Scientist: What is the target, and where does the binder sit on it?

Colleague: It is the protein component of ribonuclease P from Pseudomonadota. The binder, a 67-residue minibinder, sits against an arginine-rich helix and the loop leading into it. All structures and binding outcomes here are computational estimates, and none has been measured.

Scientist: The target sequence is: MPFQSAQRLRHKSEFDRVYREARRCGDAYFAIASCNTGRAFPRLGLSIAGRIVGNAVRRNRIKRLIRESFRQHQHELPPVDIVVNARSGARTADNAAIVRSLEKHWRTVIKQCASS

The starting binder is: DELEEILDKLSNKEYDEFFKVVEELEKKNPKSFSDEELLFFLFILLFGIRNGLPFETILEIIISIVQ

In silico complex, binder last:
Amino acid sequence: MPFQSAQRLRHKSEFDRVYREARRCGDAYFAIASCNTGRAFPRLGLSIAGRIVGNAVRRNRIKRLIRESFRQHQHELPPVDIVVNARSGARTADNAAIVRSLEKHWRTVIKQCASS
Amino acid sequence: DELEEILDKLSNKEYDEFFKVVEELEKKNPKSFSDEELLFFLFILLFGIRNGLPFETILEIIISIVQ
């Protein structure tokens, strides 16, 4: 399934709303905030600082891994807005560790939405 | 930011090859490369690929520029 433009958070106000209303989870690699919307599909916002994960190239690596994982799991995700922040553990983590962390967090988001 | 925009447009194959270049450079040289330097290396990689050069040849060229 392709990751489409409509599935991205772009504006500061959209990120601010998620942060204000969110349920949260995380580990050494990521902090995840998600909140319910009136939409029929999940959306993804990325907040990845180059200084946290290394440089622009390494930031782009993390962004690509997150987007691909979201794309692969989007059919299972509830219709929430999700913001992913990278933490310092992601800087040196291999791809498998990052992907496992993301998959765990998608499951947590699913559970958090189901219990509401 | 010109580097971020270009990186976002790379195919997965192009990006993976460039990431290998960056990893090899960081192993050989502890220097933190500027965005301009990284962009220059990216263009060398893409030009080399377009002209049918093997990855290892392109990598050797980039390493020689750094040294």

How do they meet?

Colleague: The binder's first two helices surround target A56 and V57 with nonpolar side chains, while binder E4, D8 and E26 pair with nearby positive charges. Each trial mutates the best design so far, called the reference, and is compared with it.

Scientist: The first trial changes the binder from N to D at position 12. What happens?

Colleague: The predicted effect is neutral, so the reference stays. A hydrogen bond to target R64 becomes a salt bridge, but the added charge brings no apparent advantage.

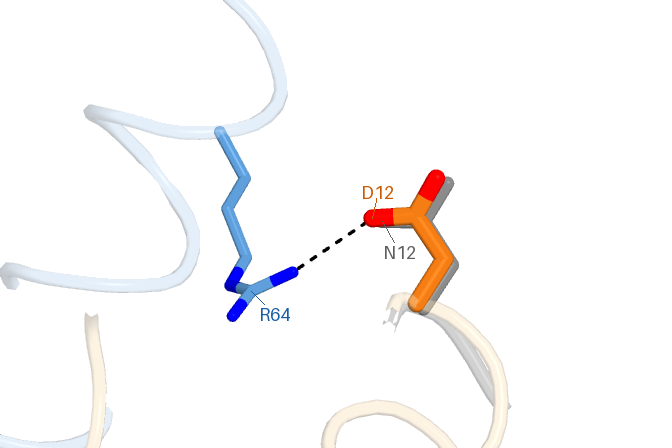
N to D at position 12 beside target R64, with the old side chain gray, the new one orange and the target blue. Each close-up shows one of several predicted models, with close polar atoms joined by dashes; some don't hold up in repeat predictions, and the text doesn't count them.

Scientist: What about F to K at position 19 with E to Q at position 26?

Colleague: The predicted effect is strongly negative. Binder F19 lies against target V57, R58 and R61, while E26 bonds with target N55 and R58. The variant cannot be placed reliably. Both mutations make the binder more positive, which probably suits this basic surface poorly.

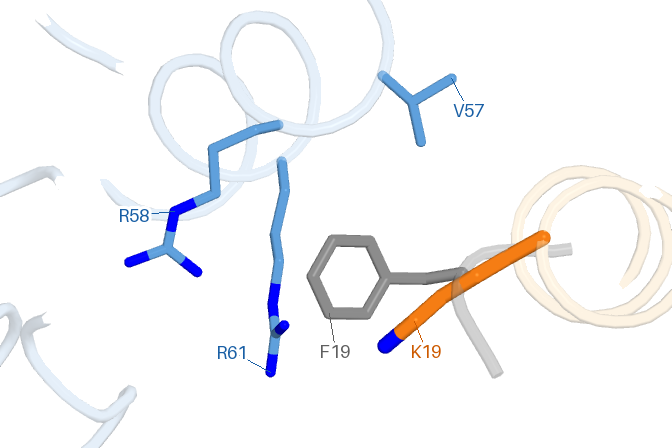
F to K at position 19, with target V57, R58 and R61.

Scientist: And E to Y at position 4, together with L to Q at position 7?

Colleague: This pair has a large negative predicted effect, and its binding position is uncertain. It removes the acid that pairs with target R59 and K63 and the leucine resting on target V57 and N60. Either loss could be responsible.

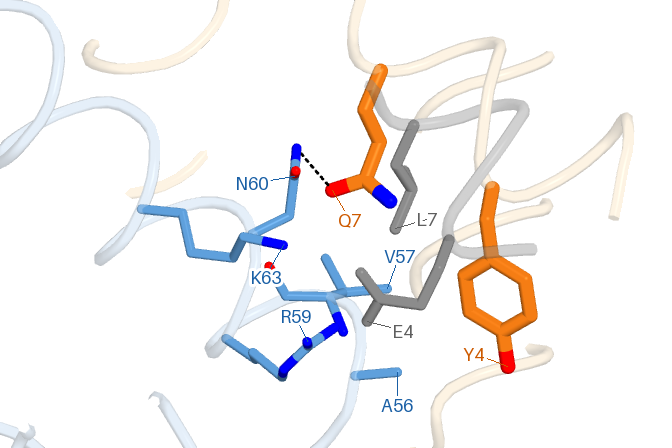
E to Y at position 4 and L to Q at position 7, with target V57, R59, N60 and K63.

Scientist: How does V to I at position 21 fare?

Colleague: Its predicted effect is negligible, and it is not kept. Neither side chain consistently reaches the target, and binder L3 loses contact with target A56 at no evident cost.

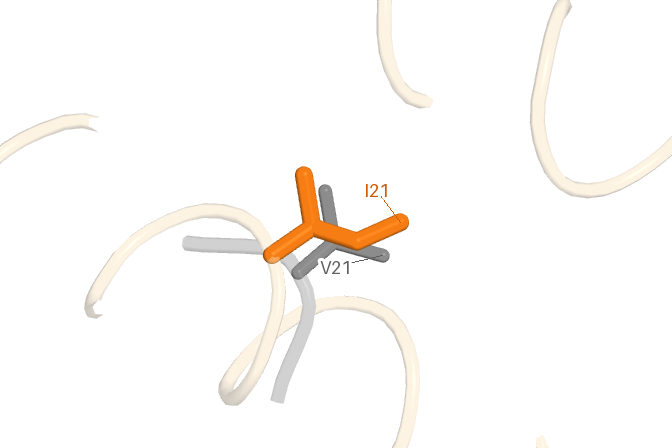
V to I at position 21, with no target residue close enough to draw.

Scientist: What does F to L at position 18 do?

Colleague: The predicted effect is positive, and this becomes the reference. Both residues touch target V57, but new packing appears elsewhere: binder E4 against target K63, L7 against target A56, and L38 against target N55. The smaller leucine may let the helices settle more snugly while keeping the contact nonpolar.

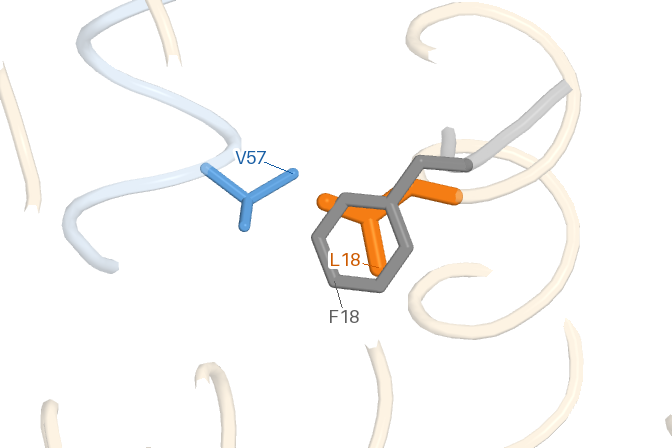
F to L at position 18, beside target V57.

Scientist: What follows from L to I at position 7 and L to K at position 10?

Colleague: A negative predicted effect. Both positions keep their contacts, and the binder gains a backbone hydrogen bond between D8 and target R64. However, binder E4 no longer packs against target K63, nor L38 against target A56. Isoleucine's different branching or lysine's charge near target R64 might disturb the fit.

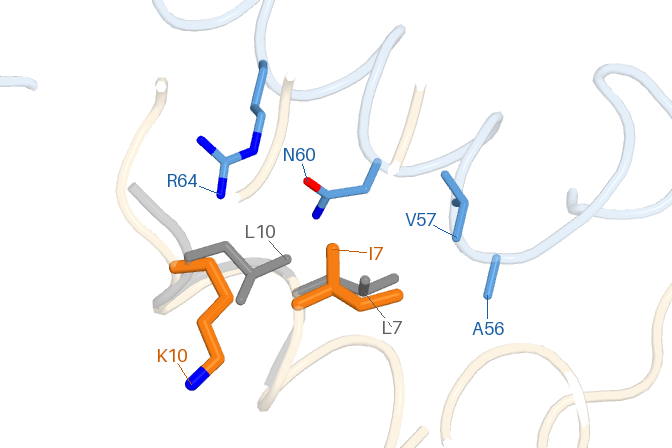
L to I at position 7 and L to K at position 10, with target A56, V57, N60 and R64.

Scientist: How about Y to R at position 15 and L to Q at position 38?

Colleague: Here the predicted effect is negative. Binder Y15 lies along the target helix and hydrogen-bonds to its backbone at V57 and R61. Arginine gives up those bonds and puts a positive charge beside target R64. Repulsion plausibly contributes, and new bonds from binder Q38 to the target backbone at A56 and V57 do not rescue the pair.

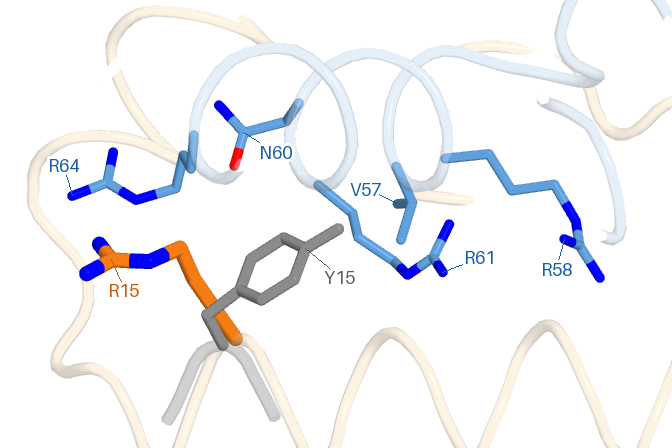
Y to R at position 15, with target V57, R61 and R64.

Scientist: And Y to Q at position 15, with D to T at position 16?

Colleague: The predicted effect is positive, so both mutations join L18 in the reference. Binder Q15 rests against target R61 and R64 without tyrosine's hydrogen bonds, and D8 gains a backbone hydrogen bond with target R64. Position 16 has no stable target contact before or after. The new bond may help, but neither mutation can be credited alone.

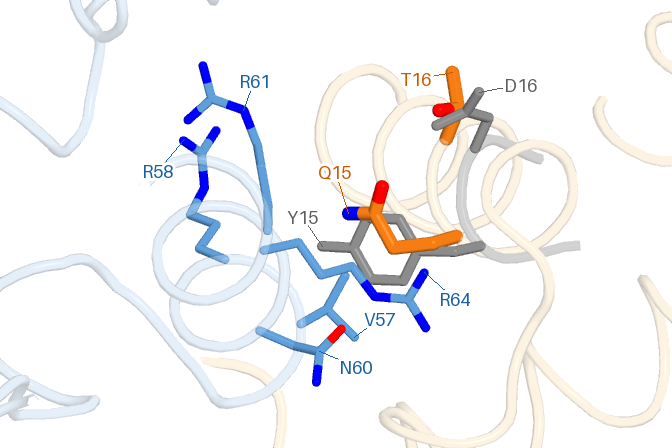
Y to Q at position 15 and D to T at position 16, with target V57, R61 and R64.

Scientist: What happens with Q to F at position 15?

Colleague: The predicted effect is neutral, and glutamine stays. The ring adds packing against target V57 and N60, while binder D8 loses its backbone bond with target R64. These changes may offset each other.

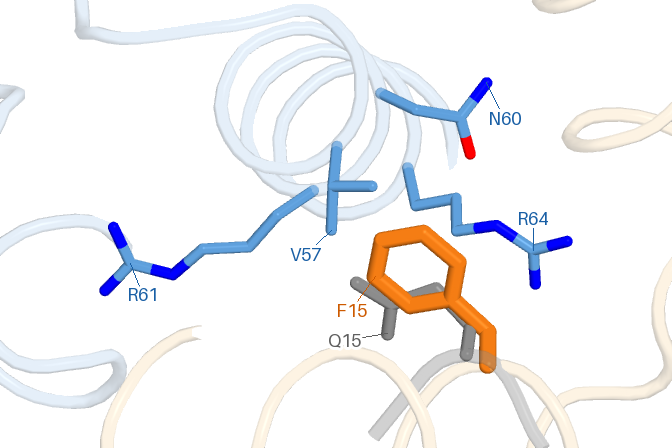
Q to F at position 15, with target V57, N60, R61 and R64.

Scientist: What about F to E at position 19?

Colleague: Its predicted effect is strongly negative. Glutamate forms a salt bridge with target R64 and still touches R61, but contact with R58 disappears. Binder E4, D8 and Q15 also lose interactions. A broad ring lying against the arginine side chains seems more valuable here than an opposite charge.

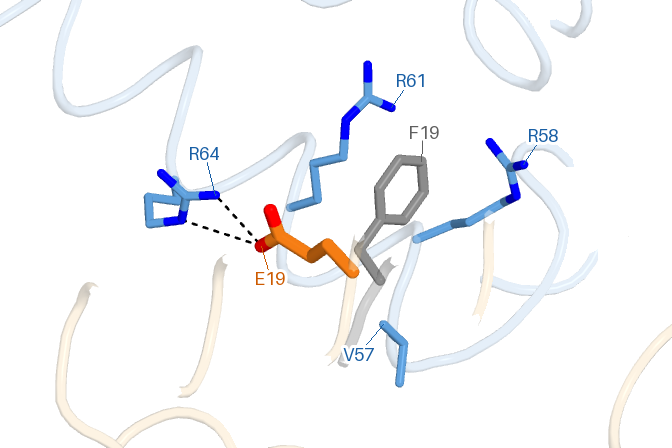
F to E at position 19, with target V57, R58, R61 and R64.

Scientist: The next trial combines F to M at position 19 with E to G at position 26. How does it compare?

Colleague: The predicted effect is large and negative, with no dependable placement on the target. Methionine is nonpolar but lacks the flat ring. Glycine cannot make glutamate's bonds to target N55 and R58, and it tends to loosen helices. Their contributions cannot be separated.

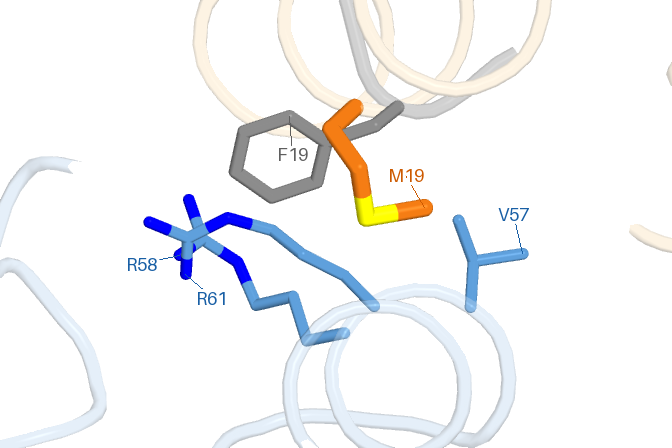
F to M at position 19, overlaid on the reference pose, with target V57, R58 and R61.

Scientist: And E to S at position 4 with F to T at position 33?

Colleague: Together they have a strongly negative predicted effect. Serine hydrogen-bonds to target R59, replacing salt bridges to R59 and K63. Binder F33 only grazes target N55, and threonine makes no lasting contact. Lost charge pairing is a likely cause, though the loop mutation could also matter.

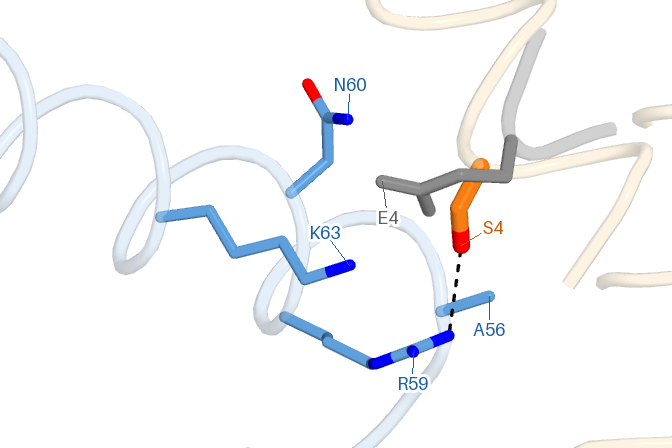
E to S at position 4, with target A56, R59, N60 and K63.

Scientist: What comes of Q to F at position 15 plus L to F at position 45?

Colleague: A neutral predicted effect, leaving the reference unchanged. Binder F15 again covers more of the target helix, while D8 loses its backbone bond and L18 its contact with target V57. Neither residue at position 45 steadily engages the target.

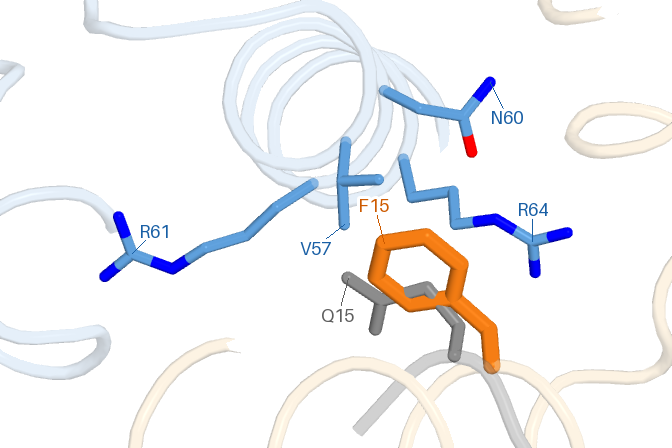
Q to F at position 15, beside target V57, N60, R61 and R64.

Scientist: How do E to Q at position 14 and Q to Y at position 15 fare?

Colleague: The predicted effect is strongly negative. Tyrosine regains its bonds to the target backbone, and binder D8 loses its backbone bond with target R64. Phenylalanine loses that bond without penalty, so the contacts do not explain the drop. Position 14 has no regular target contact, although removing its charge might weaken longer-range attraction.

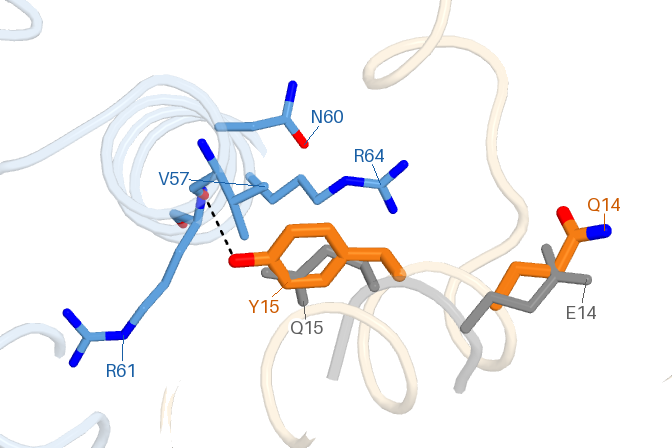
E to Q at position 14 and Q to Y at position 15, with target V57, N60, R61 and R64.

Scientist: What does V to I at position 21 do in the current reference?

Colleague: Once more the predicted effect is negligible, and valine stays. The position still has no consistent contact with the target.

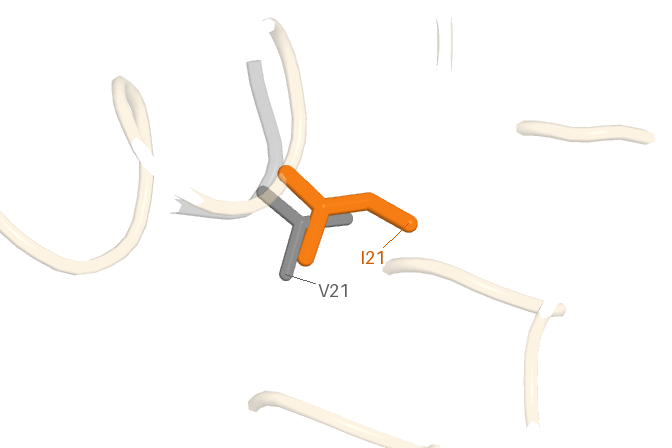
V to I at position 21, with no target residue near enough to show.

Scientist: What about E to K at position 4?

Colleague: That has a large negative predicted effect, and no reliable bound arrangement emerges. Lysine puts a positive charge where glutamate pairs with target R59 and K63, probably turning attraction into repulsion. As a lone mutation, it ties the outcome to position 4.

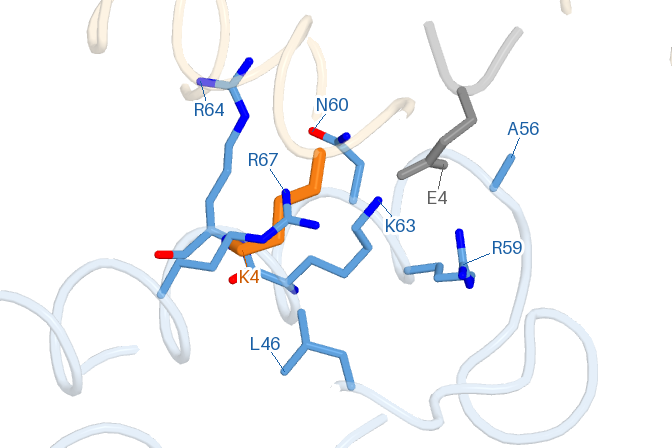
E to K at position 4, overlaid on the reference pose, with target residues including R59 and K63.

Scientist: And E to H at position 4 with F to A at position 19?

Colleague: The predicted effect is strongly negative, and the new contacts are too uncertain to describe. Histidine lacks the negative charge for target R59 and K63, while alanine is presumably too short to cover target R58 and R61. Both losses may contribute.

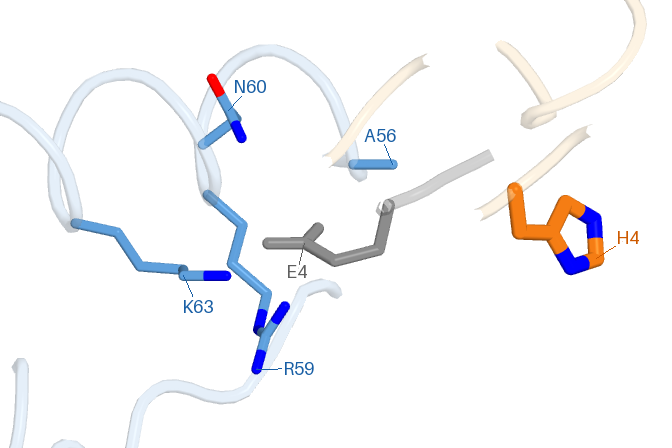
E to H at position 4, overlaid on the reference pose, with target A56, R59, N60 and K63.

Scientist: Which design comes out best overall?

Colleague: The one carrying F to L at position 18, Y to Q at position 15 and D to T at position 16. Its predicted binding is far better than the starting design's, and its interface is modelled with confidence.

Its sequence is: DELEEILDKLSNKEQTELFKVVEELEKKNPKSFSDEELLFFLFILLFGIRNGLPFETILEIIISIVQ

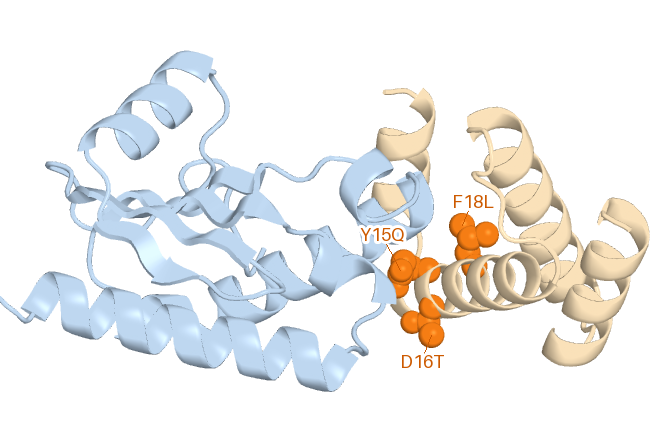
The whole final complex, with the target pale blue, the binder pale orange and side chains that differ from the start as orange spheres.

Scientist: So what does this target want from a binder?

Colleague: The predictions favor a nonpolar patch bordered by acids. Binder L3, L7, L18, V22 and L38 surround target A56 and V57, with leucine preferred over phenylalanine at position 18. Binder E4 pairs with target R59 and K63, D8 with target K63 and R67, and E26 with target R58. Among these acids, only position 4 is tested alone.

They also favor phenylalanine at position 19, against target R58 and R61. Position 15 accepts glutamine or phenylalanine alongside T16, and position 12 accepts asparagine or aspartate. The changes to avoid, by these predictions, are adding positive charge near the target helix, removing the paired acids, and trading the ring at position 19 for a charged side chain, even one that gains a salt bridge.